Q: What is the target, and where does the binder sit?

A: It is a Bet v I/major latex protein domain-containing protein from Pentapetalae. The site spans a helix and neighbouring loops and strands. All structures and binding outcomes here are predictions from modelling, not measurements.

Q: The target sequence is MEGKKWEGKVSTRLRRARAKQIWSLFKDFFNLHKWFSGLETSYGIYGSNGELGCIRYCLGGSIPSSDGCAAWSKEKLIAIDEINLSLSYEIVGSNIGFNSYVSTIRVSPADNGDGCMIEWSFVVDPVNGLNVEDLVTKYKLGLESMAKKMEEALNY

The starting minibinder is SDLSSDESIEERQRELMRRLVRRAKAAAPPDESGEDLRAAALRQLGALFWDMPAETIEEVVREVLAEN

Predicted structure:
Amino acid sequence: MEGKKWEGKVSTRLRRARAKQIWSLFKDFFNLHKWFSGLETSYGIYGSNGELGCIRYCLGGSIPSSDGCAAWSKEKLIAIDEINLSLSYEIVGSNIGFNSYVSTIRVSPADNGDGCMIEWSFVVDPVNGLNVEDLVTKYKLGLESMAKKMEEALNY
Amino acid sequence: SDLSSDESIEERQRELMRRLVRRAKAAAPPDESGEDLRAAALRQLGALFWDMPAETIEEVVREVLAEN
């Protein structure tokens, strides 16, 4: 079973934010660092913010990797759907050890019209030293943290 | 609504990190140096939790590697 890809999907409900509000934050692609507390910064290195094919650079904390540099990732927007409020991005370069990585974010209105739901999914080659359940758990907790920050910023 | 407070989320993130470091420590060769084990744990957590503050990751690694 040579390098079978890992897949995971996590979701969280926000009760004090509308789907279009949350979508506008994800669409502001170059400013990811506002929602992830560990990112030192993020910014655009190619294209216009939120356009298909644009690339963001993300700089993590200062823990040295095997190459002596802090964690970093270059992420390209490869799909965006303004109607269904979804986008997908891929890692086109990094030192964080994720290969053939694609993620998708989808935002939808909650069933009763009160708030919204964020779904975050990934497909990636197996990562050494982990199991897929660890990665799913990490994604769930990260999504909860990010959603809480977004909701707080919107002053629900 | 309050079940996912910032403090609660961070503690669950720390517990996942502890679990990963304990697994790495248990799997390490008996002759692996403490320095090499620490470096490997930091690389693993730094990559997976690169969205977490470096100080938090360093603290977790230090705490777990100091356990009996």

What does binder mutant L20I+A47I do?

A: L20 touches target L130 and D134, and A47 touches target I96. The mutant is superior by the score and becomes the running best. Both isoleucines keep those partners and may fill the space better, though neither is tested alone.

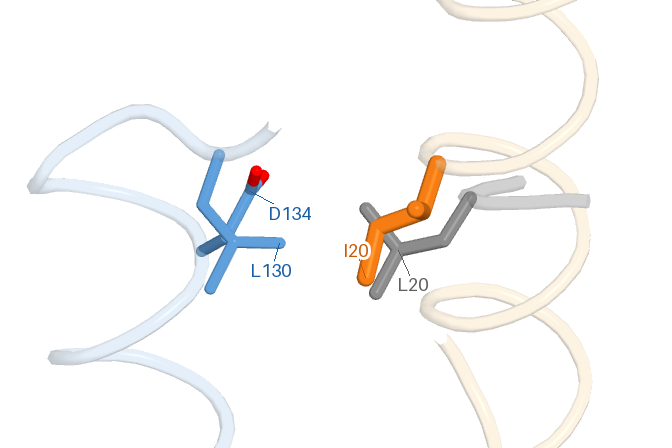
L20I beside target L130 and D134, with the old side chain gray, the new one orange and target residues blue. Throughout, dashed lines are the polar contacts of just the one model drawn; only those that persist from model to model count as bonds in the text.

Q: What about D2E+L3F+Q44K?

A: D2 touches target R13, L3 meets target A147 and K148, and Q44 hydrogen-bonds to target G129's backbone. Predicted affinity is lower. Positions 2 and 3 disengage and K44 lacks that bond, any of which might contribute.

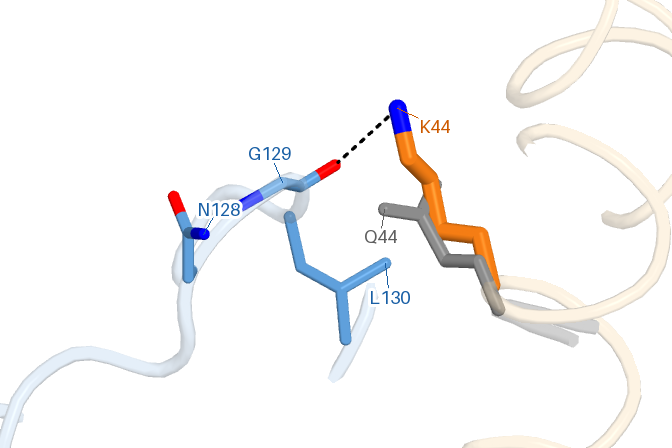
Q44K near target N128, G129 and L130.

Q: And L16Q+R23L?

A: L16 lies against target D134, T137 and K138, while R23 forms a salt bridge with D134. The modelled interaction gets weaker. Q16 hydrogen-bonds to D134's backbone, but L23 makes no lasting contact and the binder shifts. Losing nonpolar packing and a charge pair plausibly outweighs the new bond.

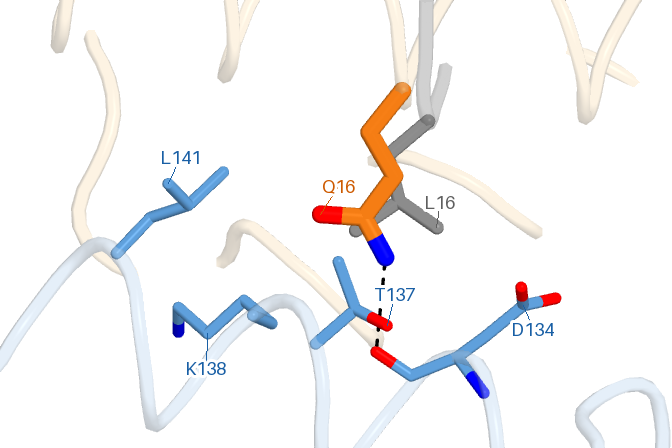
L16Q near target D134, T137, K138 and L141.

Q: How does R12F+I20Y+I57W fare?

A: R12 touches target L141 and pairs with E144, I20 meets target L130 and D134, and I57 meets target P64. This is expected to hurt. Y20 hydrogen-bonds to target N131 and D134, and W57 adds target I63, but F12 forfeits the salt bridge. The binder moves, perhaps to accommodate the rings.

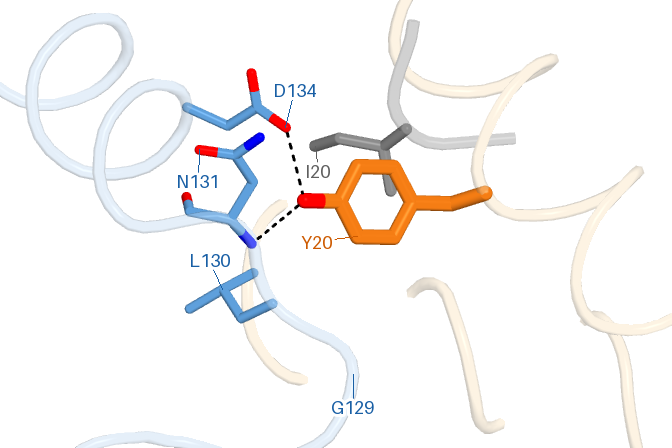
I20Y with target G129, L130, N131 and D134.

Q: What happens with D2E+L3F+Q13D+R43E?

A: D2 and L3 sit as before, Q13 hydrogen-bonds to target K138, and R43 grazes the target loop around P64. The set is predicted to be neutral, so the running best stays. E2 and D13 form salt bridges with target R15 and K138, and F3 nestles by target L14 and A147. Q44's lost backbone bond may offset these gains.

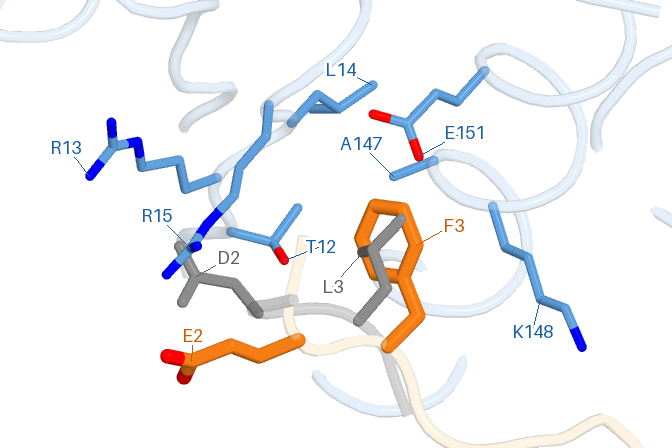
L3F and D2E near target L14, R15, A147 and K148.

Q: And R12H+L16F+R19K+F49V?

A: R12 and R19 pair with target E144 and D134, respectively, while L16 and F49 both touch target K138. The result is inferior by the score. F16 adds target L141 and K19 keeps its salt bridge, but H12 loses its own and V49 trades K138 for target P64. Those losses may dominate.

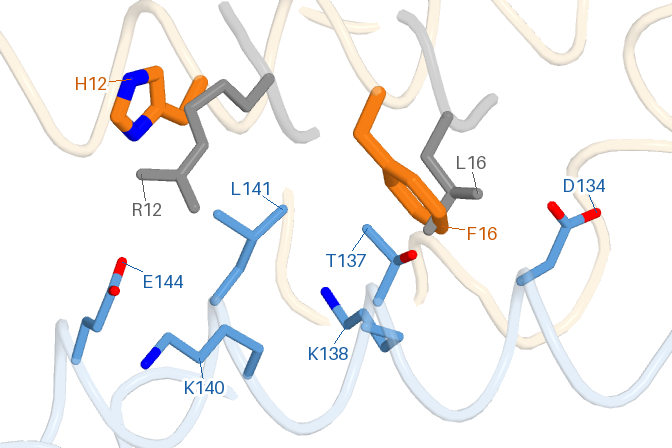
L16F and R12H near target K138, L141 and E144.

Q: What does I20F+A54Q do?

A: I20 contacts target L130 and D134, and A54 only brushes target P64. Predicted affinity drops. Q54 settles against P64, while F20 exchanges D134 for target G129, and Q44's bond there disappears. As with tyrosine, a ring may fit poorly at 20.

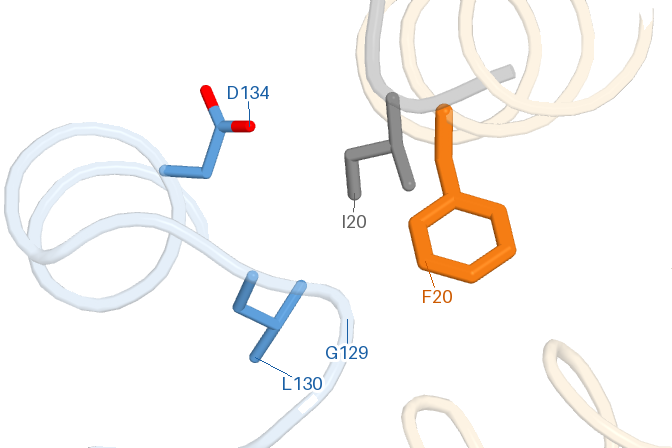
I20F beside target G129, L130 and D134.

Q: How about L16F+I20K?

A: Both original residues touch target D134, with L16 also against T137 and K138, and I20 against L130. The modelled interaction gets much weaker. F16 again reaches target L141, and K20 pairs with D134 but leaves L130. A salt bridge seems a poor replacement for that hydrophobic contact, although F16 may share the blame.

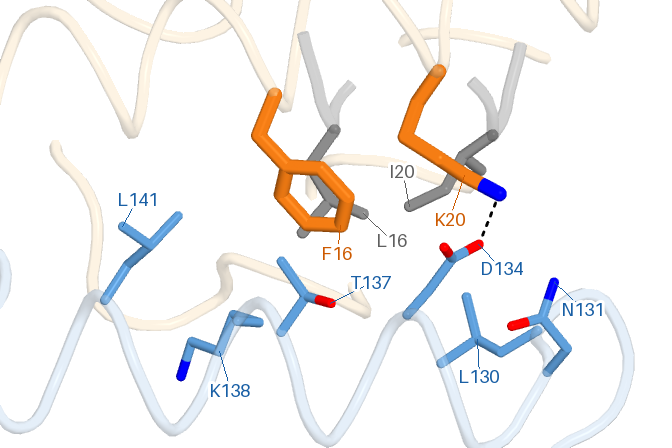
L16F and I20K near target L130, D134 and L141.

Q: And R43S+L48E?

A: R43 skims the target loop around P64, and L48 lies against target L130 and K138. This is predicted to be strongly deleterious. S43 stays marginal, and E48 retains only L130. Placing a carboxylate against a hydrophobic patch is the likelier cost.

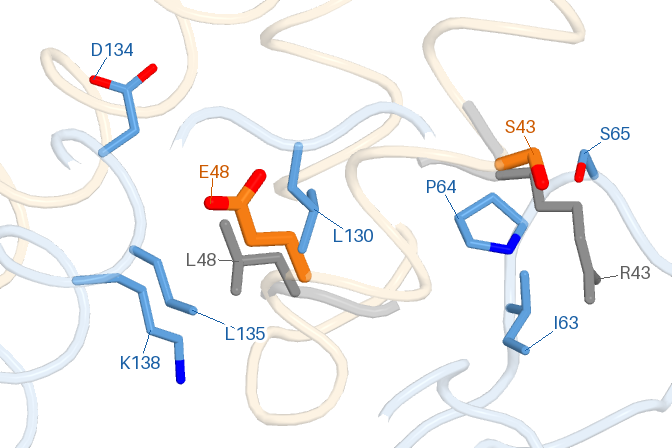
L48E and R43S with target I63, L130 and K138.

Q: What comes of I9N+A40F+Q44A?

A: I9 touches target L141, E144 and S145, A40 has no lasting partner, and Q44 bonds to target G129. Predicted affinity is higher, making this the running best. N9 hydrogen-bonds to L141's backbone, F40 covers target N128 and G129, and A44 stays against G129 and L130. Binder I47 also gains target G97, F98 and V127. Closer packing may explain the gain, and Q44's bond appears dispensable.

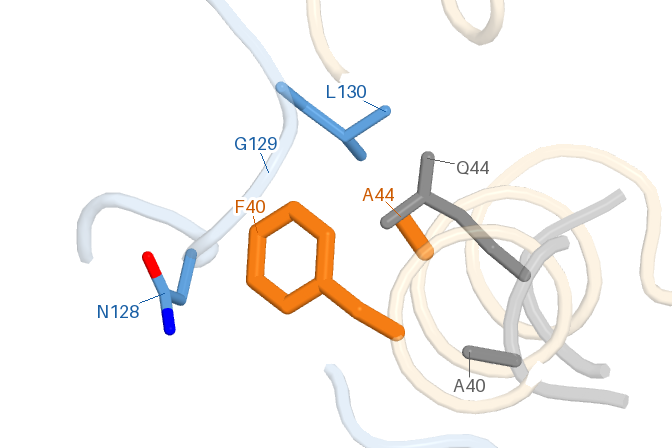
Q44A and A40F beside target N128, G129 and L130.

Q: What about L3W+L42I?

A: L3 is now away from the target, and L42 touches target P64. The score is about level. W3 finds no partner and I42 keeps P64, so the interface hardly changes.

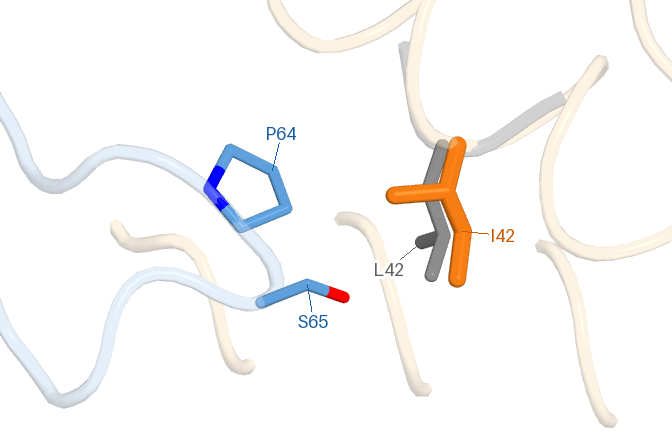
L42I near target P64 and S65.

Q: And A24N+L42I?

A: A24 has no regular contact, and L42 rests on target P64. Predicted affinity is essentially unchanged. N24 just grazes target G129, and isoleucine again seems an adequate substitute at 42.

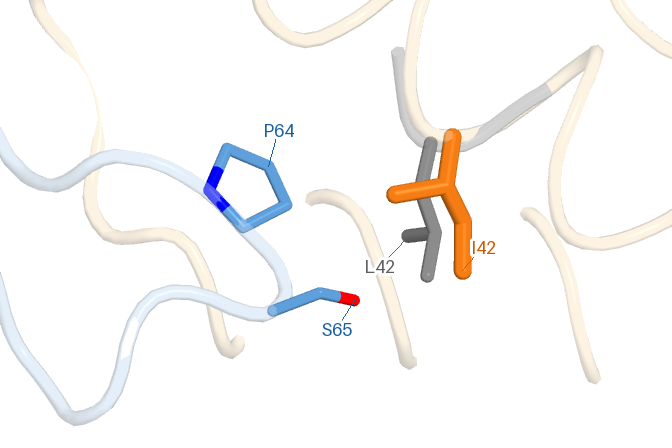
L42I alongside target P64 and S65.

Q: How does A41Q+R43E+M52F do?

A: A41 and R43 lack lasting contacts, and M52 brushes target G61 and S62. The predicted effect is neutral. Q41 and E43 stay free, and F52 makes a backbone hydrogen bond with S62, perhaps offset by I47 leaving target I96.

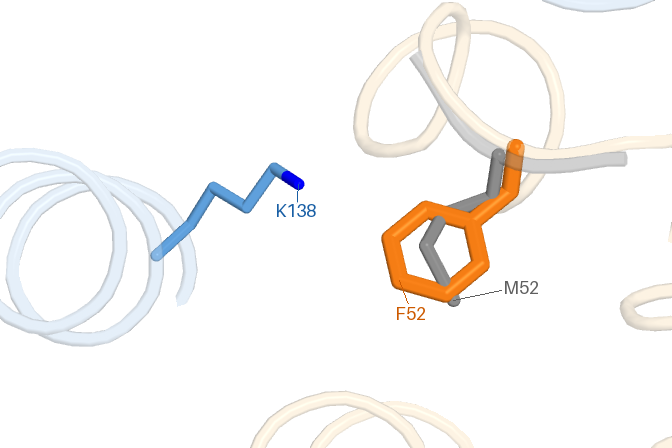
M52F with target K138.

Q: What about L42M+F49Y+D51T+E58D?

A: L42 touches target P64, and F49 touches target K138. D51 pairs with K138 beside target F36 and G38, and E58 bonds to target S65's backbone. This is expected to hurt greatly. The binder shifts, and Y49 enters among target L39, A71 and I96. T51 loses the salt bridge, D58 disengages, and F40 leaves its loop, probably costing more than the tyrosine gains.

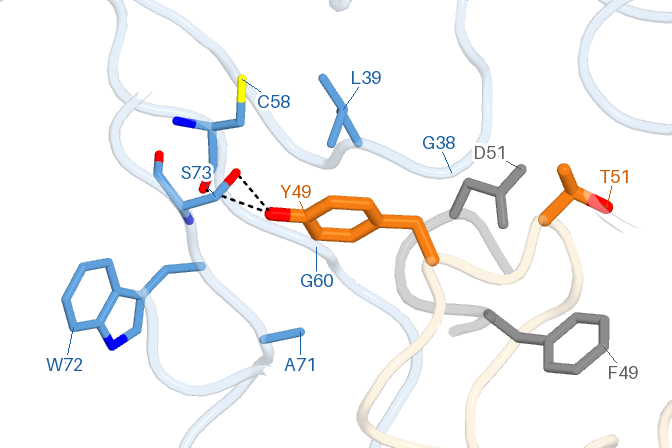
F49Y and D51T near target G38, L39, A71 and S73, with the old binder laid onto the new pose.

Q: And L3W+S4L+A24N+M52F?

A: L3, S4 and A24 have no lasting partners, and M52 skims target G61 and S62. The modelled interaction gets stronger, so this becomes the running best. W3 lodges among target L14, E144, A147, K148 and E151, while L4 grazes K148. N24 and F52 hydrogen-bond to the backbones of target G129 and S62, though R12's salt bridge goes. All but S4L appear in neutral mutants, so L4 may help seat W3, but nothing isolates that effect.

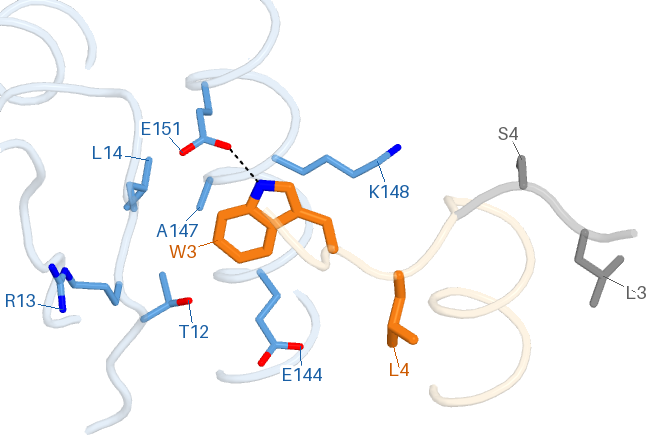
L3W and S4L near target L14, A147 and K148, with the old binder laid onto the new pose.

Q: What does L42D+F52L+I57K do?

A: L42 and I57 both touch target P64, and F52 bonds to target S62. The mutant is far inferior by the score. D42 and L52 keep only glancing contacts, and K57 has none. Charged side chains probably suit the nonpolar proline ring poorly.

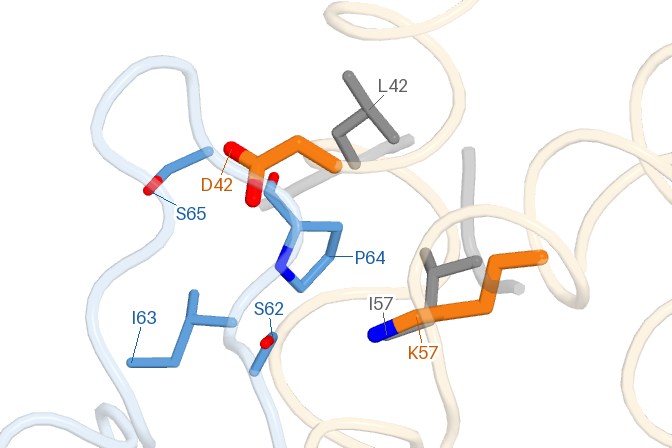
L42D and I57K near target S62, I63, P64 and S65.

Q: Which design is best overall?

A: It carries L20I+A47I, I9N+A40F+Q44A and L3W+S4L+A24N+M52F. Its predicted affinity is far higher than at the start, and its modelled interface is confident. The sequence is SDWLSDESNEERQRELMRRIVRRNKAAAPPDESGEDLRAFALRALGILFWDFPAETIEEVVREVLAEN

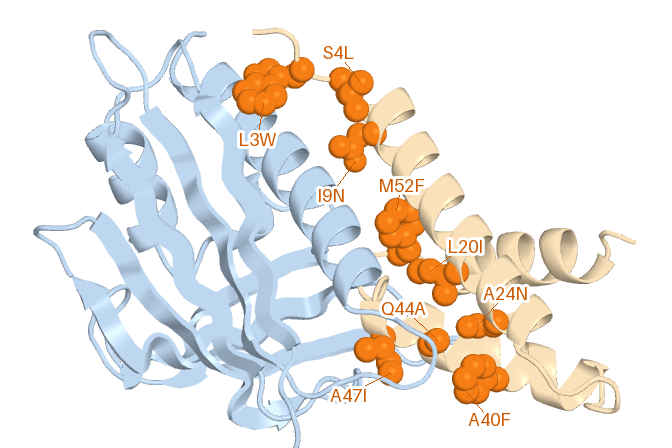
The final complex, with the target pale blue, the binder pale orange and side chains that differ from the start as orange spheres.

Q: What does this target want from a binder?

A: The predictions favor aliphatic binder residues at 16, 20 and 48 against the target's L130–K138 stretch, at 47 near target I96 and F98, and at 42 and 57 on target P64. Aromatics suit 3, by target L14 and A147, and 40, by target G129, with a small neighbour at 44. Binder W50, never varied, sits by target L39 and A71.

Favored polar contacts join binder R23 to target D134, binder Q13 and D51 to target K138, and binder N9, N24 and F52 to the target backbone.

The predictions argue against charges at 20, 42, 48 and 57, rings at 16 and 20, and F49Y with D51T. Because substitutions come in groups, these individual preferences remain inferences.